Side-chain substitutions in a nanobody against an aminomethyltransferase family protein

The starting design is a nanobody modelled against an aminomethyltransferase family protein from Pseudomonadota, possibly a single domain of it. Every structure and binding change here is a computational prediction rather than an observation. Numbering runs sequentially along each chain.

Target: MVARSQYRGTIKRRTVLAHTAQAHAGVEVFHSEDPNQPCGMVVNAAAAPEGGVDCLVQLKLGALDTGSVHVGSPHGPTLAFLPLPYPLPAQTP

Starting design: DVQLQASGGGSVQAGGSLRLSCVASQNVTYLAIMGWYRQVPGSQRERVALINYGEIEYAGSVEGRFTISRDNAKNSIYLQMNNLKPEDSAVYYCRALYYGSYWGQGTQVTVSS

Computed backbone of the complex, before any changes:
Amino acid sequence: MVARSQYRGTIKRRTVLAHTAQAHAGVEVFHSEDPNQPCGMVVNAAAAPEGGVDCLVQLKLGALDTGSVHVGSPHGPTLAFLPLPYPLPAQTP
Amino acid sequence: DVQLQASGGGSVQAGGSLRLSCVASQNVTYLAIMGWYRQVPGSQRERVALINYGEIEYAGSVEGRFTISRDNAKNSIYLQMNNLKPEDSAVYYCRALYYGSYWGQGTQVTVSS
């Protein structure tokens, strides 16, 4: 039996870079496997040189695990997760 | 497209250690979101450890025992697994997000009590 030690504060969030067809700051994003509530929000967006927008999105950590993430509604444009334009330094714990 | 090759699994006794390796076909310095997941038969894959733009996250069940790292020179990420328990037995998969989601083949870890 799980005790009442589970809190909303244990749901972790992360910020990611993504490309999508349309977005603006403040728009909610929705996960394909939990479409009745948002999993995050667009923090900032800018027009991409190739069309569409590149954005920073804060979302529930679990939204990165499976499925797809959609802008504005569960049926909106998908997020394509972007690589960084610069190399990351080596990671040590 | 990204190809990921996981290796380093095997059988160990409880309390033992293993180190998993994942080699990427893309330069890992640009793969900002990479991690390790595991799956037992009949269950969904669960997140074990994730590097997200330099930020590291561990599942609570492995924190303090497992360490994820990135080696840019070898184009790899690793999972050092210490103090292994029978409940850590699973197929371990490495994963990268690079426009889409990419998974390695899997490497079996079996921990005997």

The binder's CDR1 rests on target V16 and P87. In CDR2, E55 and E57 face target K12 and R14, while Y53 lies against target V16 and L84. CDR3 follows the target's F81 to P83 loop and reaches L64 and D65, with framework residues Y37 and R47 also meeting D65. Each design is compared with the reference, the best design so far.

1. Q: What does R95H do in CDR3?

A: It is predicted to be strongly deleterious. Binder R95 lies against target D65 and hydrogen-bonds to the backbone of L64 and D65. The histidine design has no reliable pose, but a shorter, mostly neutral side chain probably cannot reproduce those bonds.

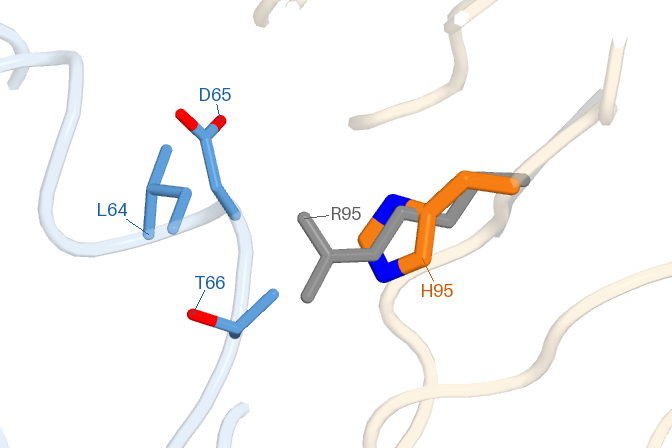
R95H near target L64, D65 and T66, with the old side chain gray, the new one orange and target residues blue. In every panel, a dashed line is a polar contact in that particular model; only those that persist from model to model count as bonds in the text.

2. Q: How does L97R, also in CDR3, fare?

A: It comes out far behind in the prediction. Binder L97 nestles against target L64 and F81, and with arginine the model cannot settle on a placement. Burying a charge between hydrophobic residues is the likely cost.

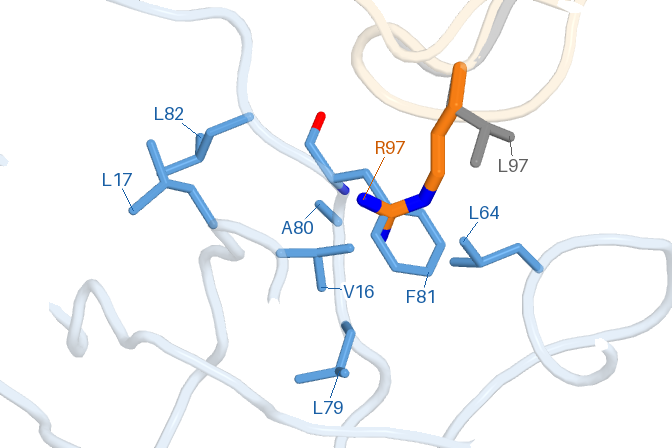
L97R, laid onto the earlier design's pose, near target V16, L64 and F81.

3. Q: What follows from Y53V in CDR2?

A: The design is predicted to bind much more weakly. Binder Y53 covers target V16 and L84 and hydrogen-bonds to the backbone of L17 and L82. Valine lacks both the ring and the hydroxyl, which may be why no dependable pose emerges.

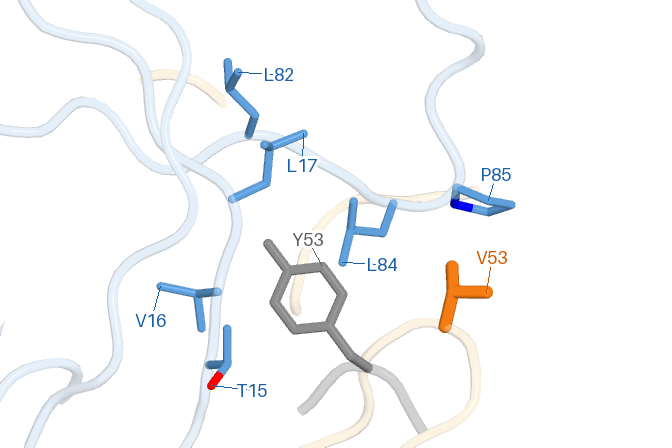
Y53V beside target V16, L17, L82 and L84.

4. Q: And Y58V, further along CDR2?

A: This substitution is predicted to be neutral, so the reference stands. Neither tyrosine nor valine makes lasting contact with the target here, so the interface presumably has little to lose.

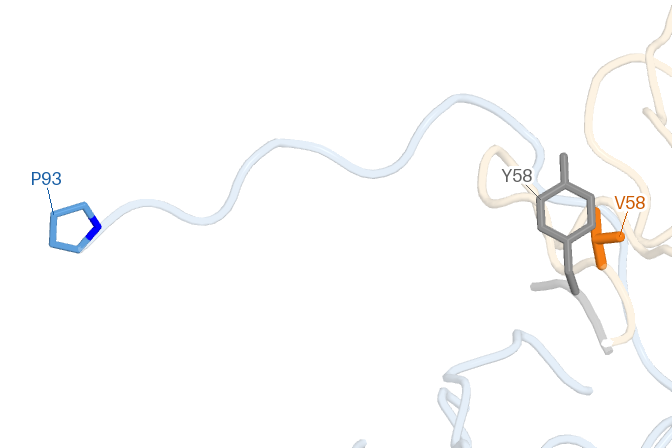
Y58V shown with target P93.

5. Q: What is the effect of A32N in CDR1?

A: It is predicted to be tolerated, without gain, and is not kept. Alanine has no stable target contact, whereas asparagine touches target P83, L84 and L88 and hydrogen-bonds to the L84 backbone. Stripping water from the amide may cancel that benefit.

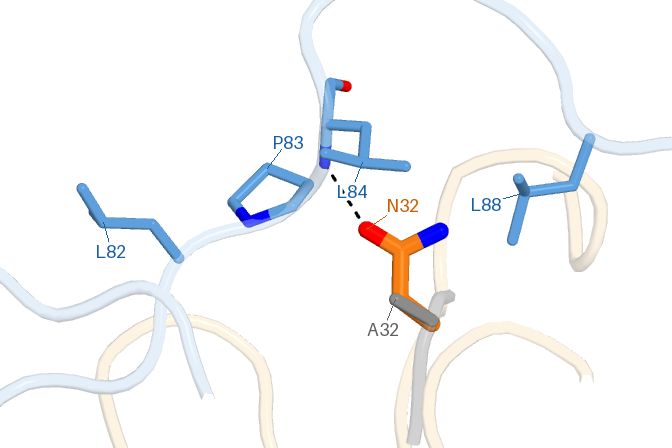
A32N near target P83, L84 and L88.

6. Q: What happens when Y53W in CDR2 is paired with Y99H in CDR3?

A: The pair is predicted to be severely damaging. Binder Y99 normally lies on target L82 and P83 and shares a backbone hydrogen bond with F81, while Y53 bonds to the backbone of target L17 and L82. The design yields no trustworthy pose, and either substitution could be responsible.

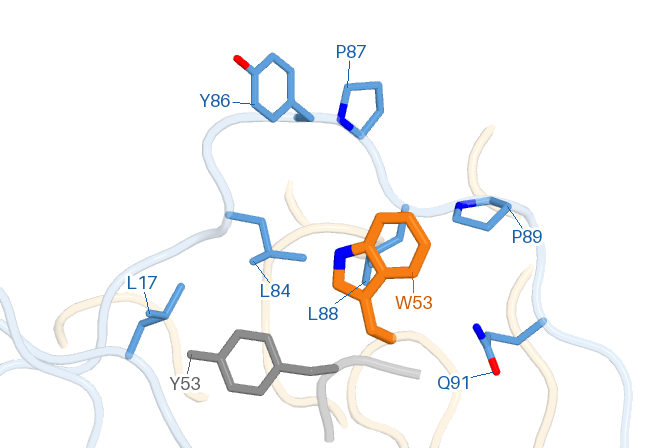
Y53W, laid onto the earlier design's pose, near target L17, L84 and Y86.

7. Q: How does Y99L do by itself?

A: Weaker binding is predicted. The design's placement is uncertain, so the fate of the bond to target F81 is unknown. Leucine is hydrophobic too, which suggests that tyrosine contributes something more, perhaps a flat ring against target P83.

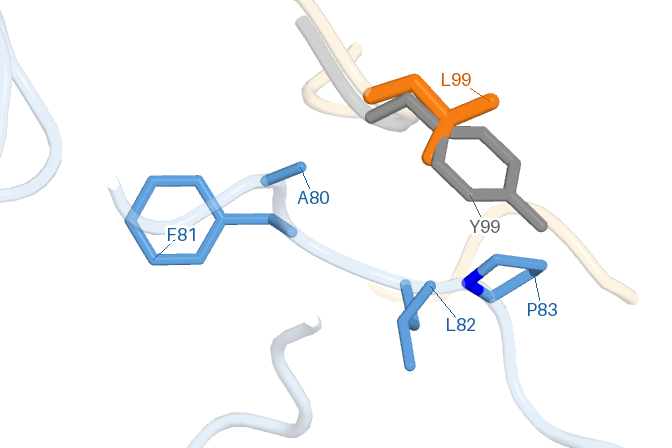
Y99L beside target F81, L82 and P83.

8. Q: What about Y30F in CDR1 together with Y99S?

A: This design comes out behind in the prediction, with no well-defined pose. Binder Y30, which rests on target P87, loses only its hydroxyl, while Y99 loses the ring that covers target L82 and P83. The latter is the likelier cause given design 7, though it is not isolated.

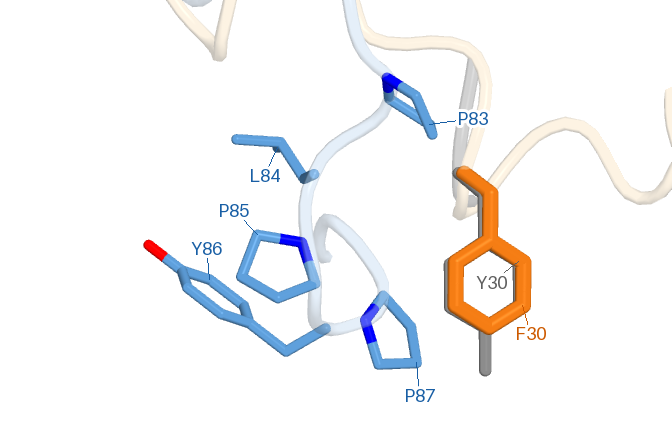
Y30F near target L84, Y86 and P87.

9. Q: What does E57D do in CDR2?

A: It is predicted to bind more tightly and becomes the reference. Aspartate keeps glutamate's salt bridges to target K12 and R14 and its contact with L61. Packing against target K12 is lost, as is that of binder N52 on R14. The contacts do not explain the gain, although a shorter side chain may sacrifice less flexibility on binding.

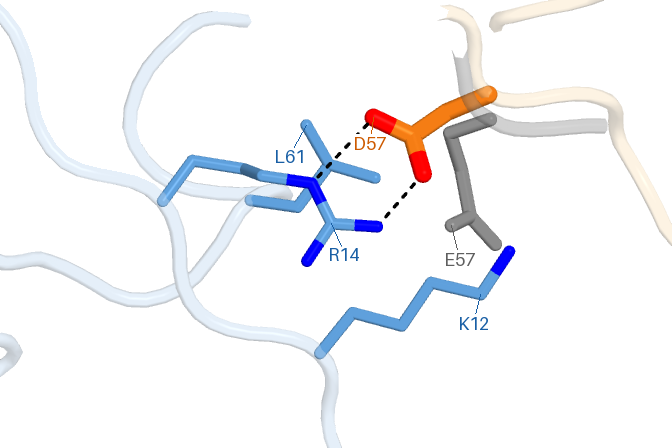
E57D among target K12, R14 and L61.

10. Q: How do Y30S and L31T fare together in CDR1?

A: They are predicted to be advantageous, and both join the reference. Serine still touches target P87. Threonine retains leucine's backbone hydrogen bond to target L84 and its packing on L84 and P87, and adds Y86. Smaller side chains may let the loops fit more closely, but the credit belongs to the pair.

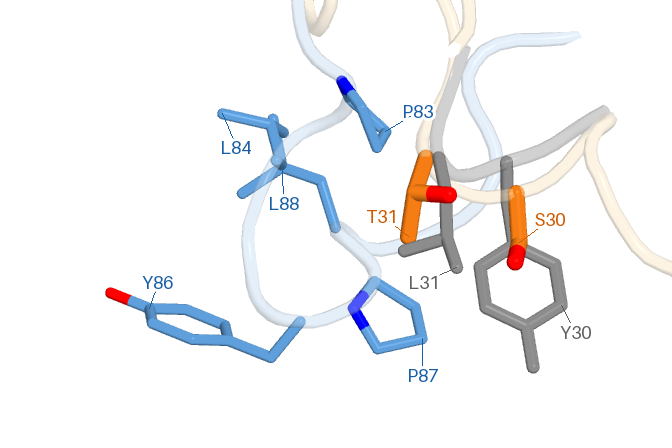
L31T and Y30S against target L84, Y86 and P87.

11. Q: What comes of S30T with R95E?

A: The prediction puts this design behind. Threonine keeps the contact with target P87, but glutamate loses arginine's backbone hydrogen bonds and only grazes target L64. An acid near target D65 is probably repelled, though S30T may contribute.

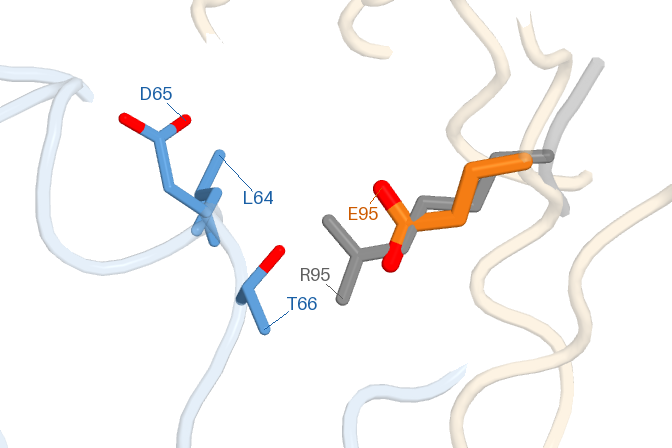
R95E near target L64, D65 and T66.

12. Q: What is the result of T31I with Y53W?

A: Much weaker binding is predicted. Isoleucine keeps the backbone bond to target L84 but packs on P83 instead of L84, Y86 and P87. Tryptophan retains only target L84, losing tyrosine's hydrogen bonds. Binder L97 also leaves target F81, while binder E55 gains packing on R14. The bulkier pair seems to unsettle the wider interface.

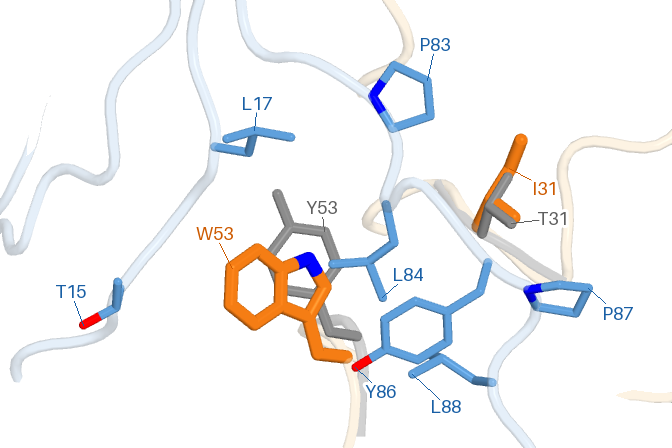
Y53W and T31I near target L17, P83, L84 and P87.

13. Q: And S30G with Y53F?

A: These are predicted to be highly deleterious. Glycine trades contact with target P87 for a backbone hydrogen bond to L88. Phenylalanine lies against target V16, L17 and L84 but cannot bond to the backbone of L17 and L82. That points to the tyrosine hydroxyl, although glycine may also loosen CDR1.

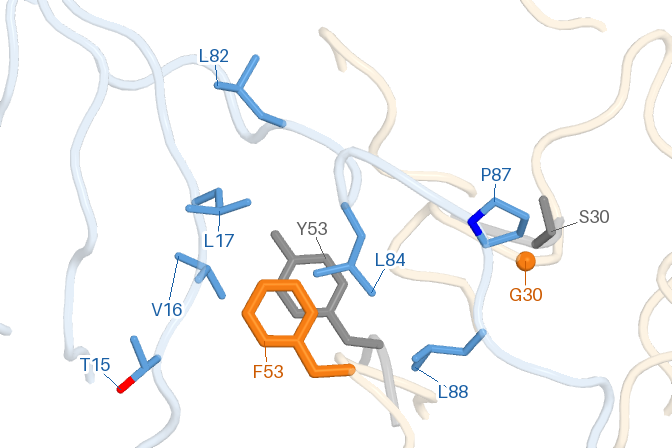
Y53F and S30G near target V16, L17, L82 and L88.

14. Q: How does S30Y with R95K compare?

A: The combination is predicted to be damaging. Tyrosine touches target P87, as serine does. Lysine preserves the charge and the backbone bonds to target L64 and D65, but no longer packs on D65. The loss could reflect arginine's missing flat tip, the partial reversal of design 10, or both.

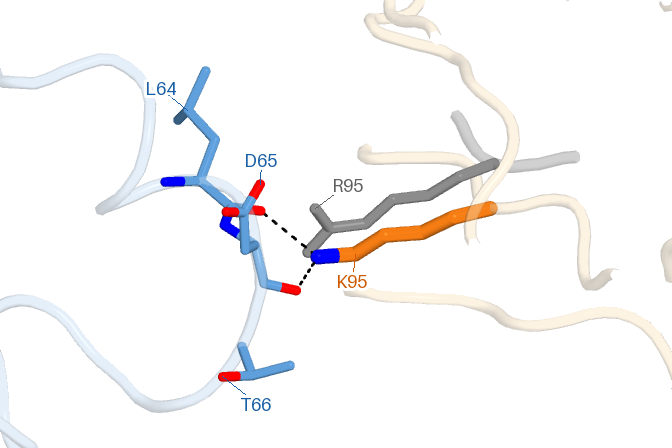
K95 replacing R95 beside target L64, D65 and T66.

15. Q: What do S30R and T31L do?

A: They come out far behind in the prediction. Arginine still touches target P87, and leucine matches threonine's contacts with target L84, Y86 and P87. The contacts offer no explanation, though they show that reaching Y86 is not enough to account for design 10.

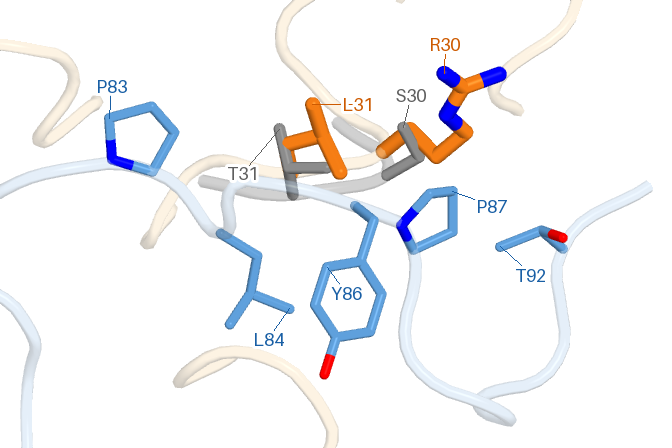
T31L and S30R near target L84, Y86 and P87.

16. Q: What happens with V28I in CDR1 and N52I in CDR2?

A: The pair is predicted to be beneficial, and both are kept. Binder position 28 has no steady target contact before or after. N52 only brushes target R14 and V16, whereas isoleucine packs against R14, plausibly along its hydrocarbon stem. That may explain the gain, but neither substitution is tested alone.

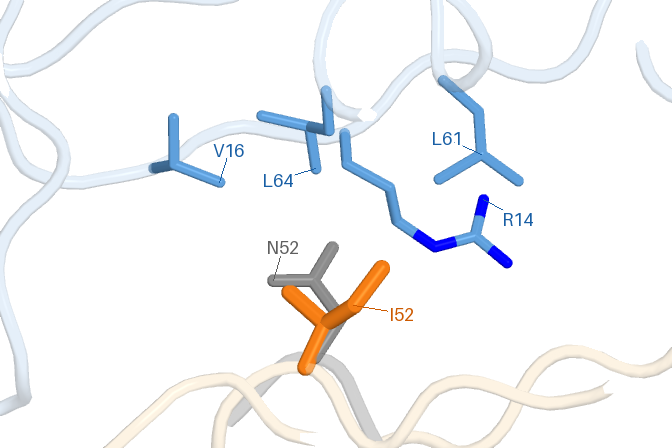
N52I near target R14, V16 and L61.

The best design carries V28I, Y30S, L31T, N52I and E57D. It comes out far ahead of the start in the prediction, with a confidently modelled interface.

Final design: DVQLQASGGGSVQAGGSLRLSCVASQNITSTAIMGWYRQVPGSQRERVALIIYGEIDYAGSVEGRFTISRDNAKNSIYLQMNNLKPEDSAVYYCRALYYGSYWGQGTQVTVSS

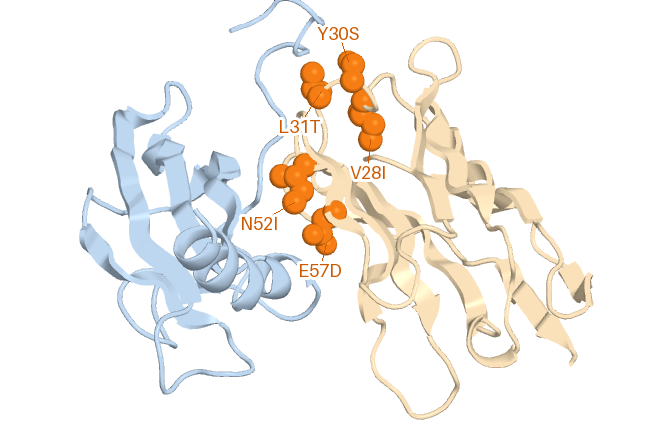
The final complex, with the target pale blue, the binder pale orange and side chains that differ from the start as orange spheres.

What, then, does this target want? The predictions favor tyrosine at binder position 53, for hydrophobic packing and hydrogen bonds to the target backbone, and leucine at 97 against target L64 and F81. They favor tyrosine at 99 over target L82 and P83, and arginine at 95 beside target D65, which binder Y37 and R47 also engage.

Target K12 and R14 are met by acids at binder positions 55 and 57, with aspartate preferred at 57. Isoleucine at 52, alongside I28, suits the neighbouring surface, and the small pair S30 and T31 suits the target's L84 to P87 loop.

The predictions discourage a positive charge at binder position 97, replacing Y53, R95 or Y99, and enlarging 30 and 31 together, though several of these cautions rest on paired substitutions. Extra contacts alone, as at position 32, need not improve predicted binding.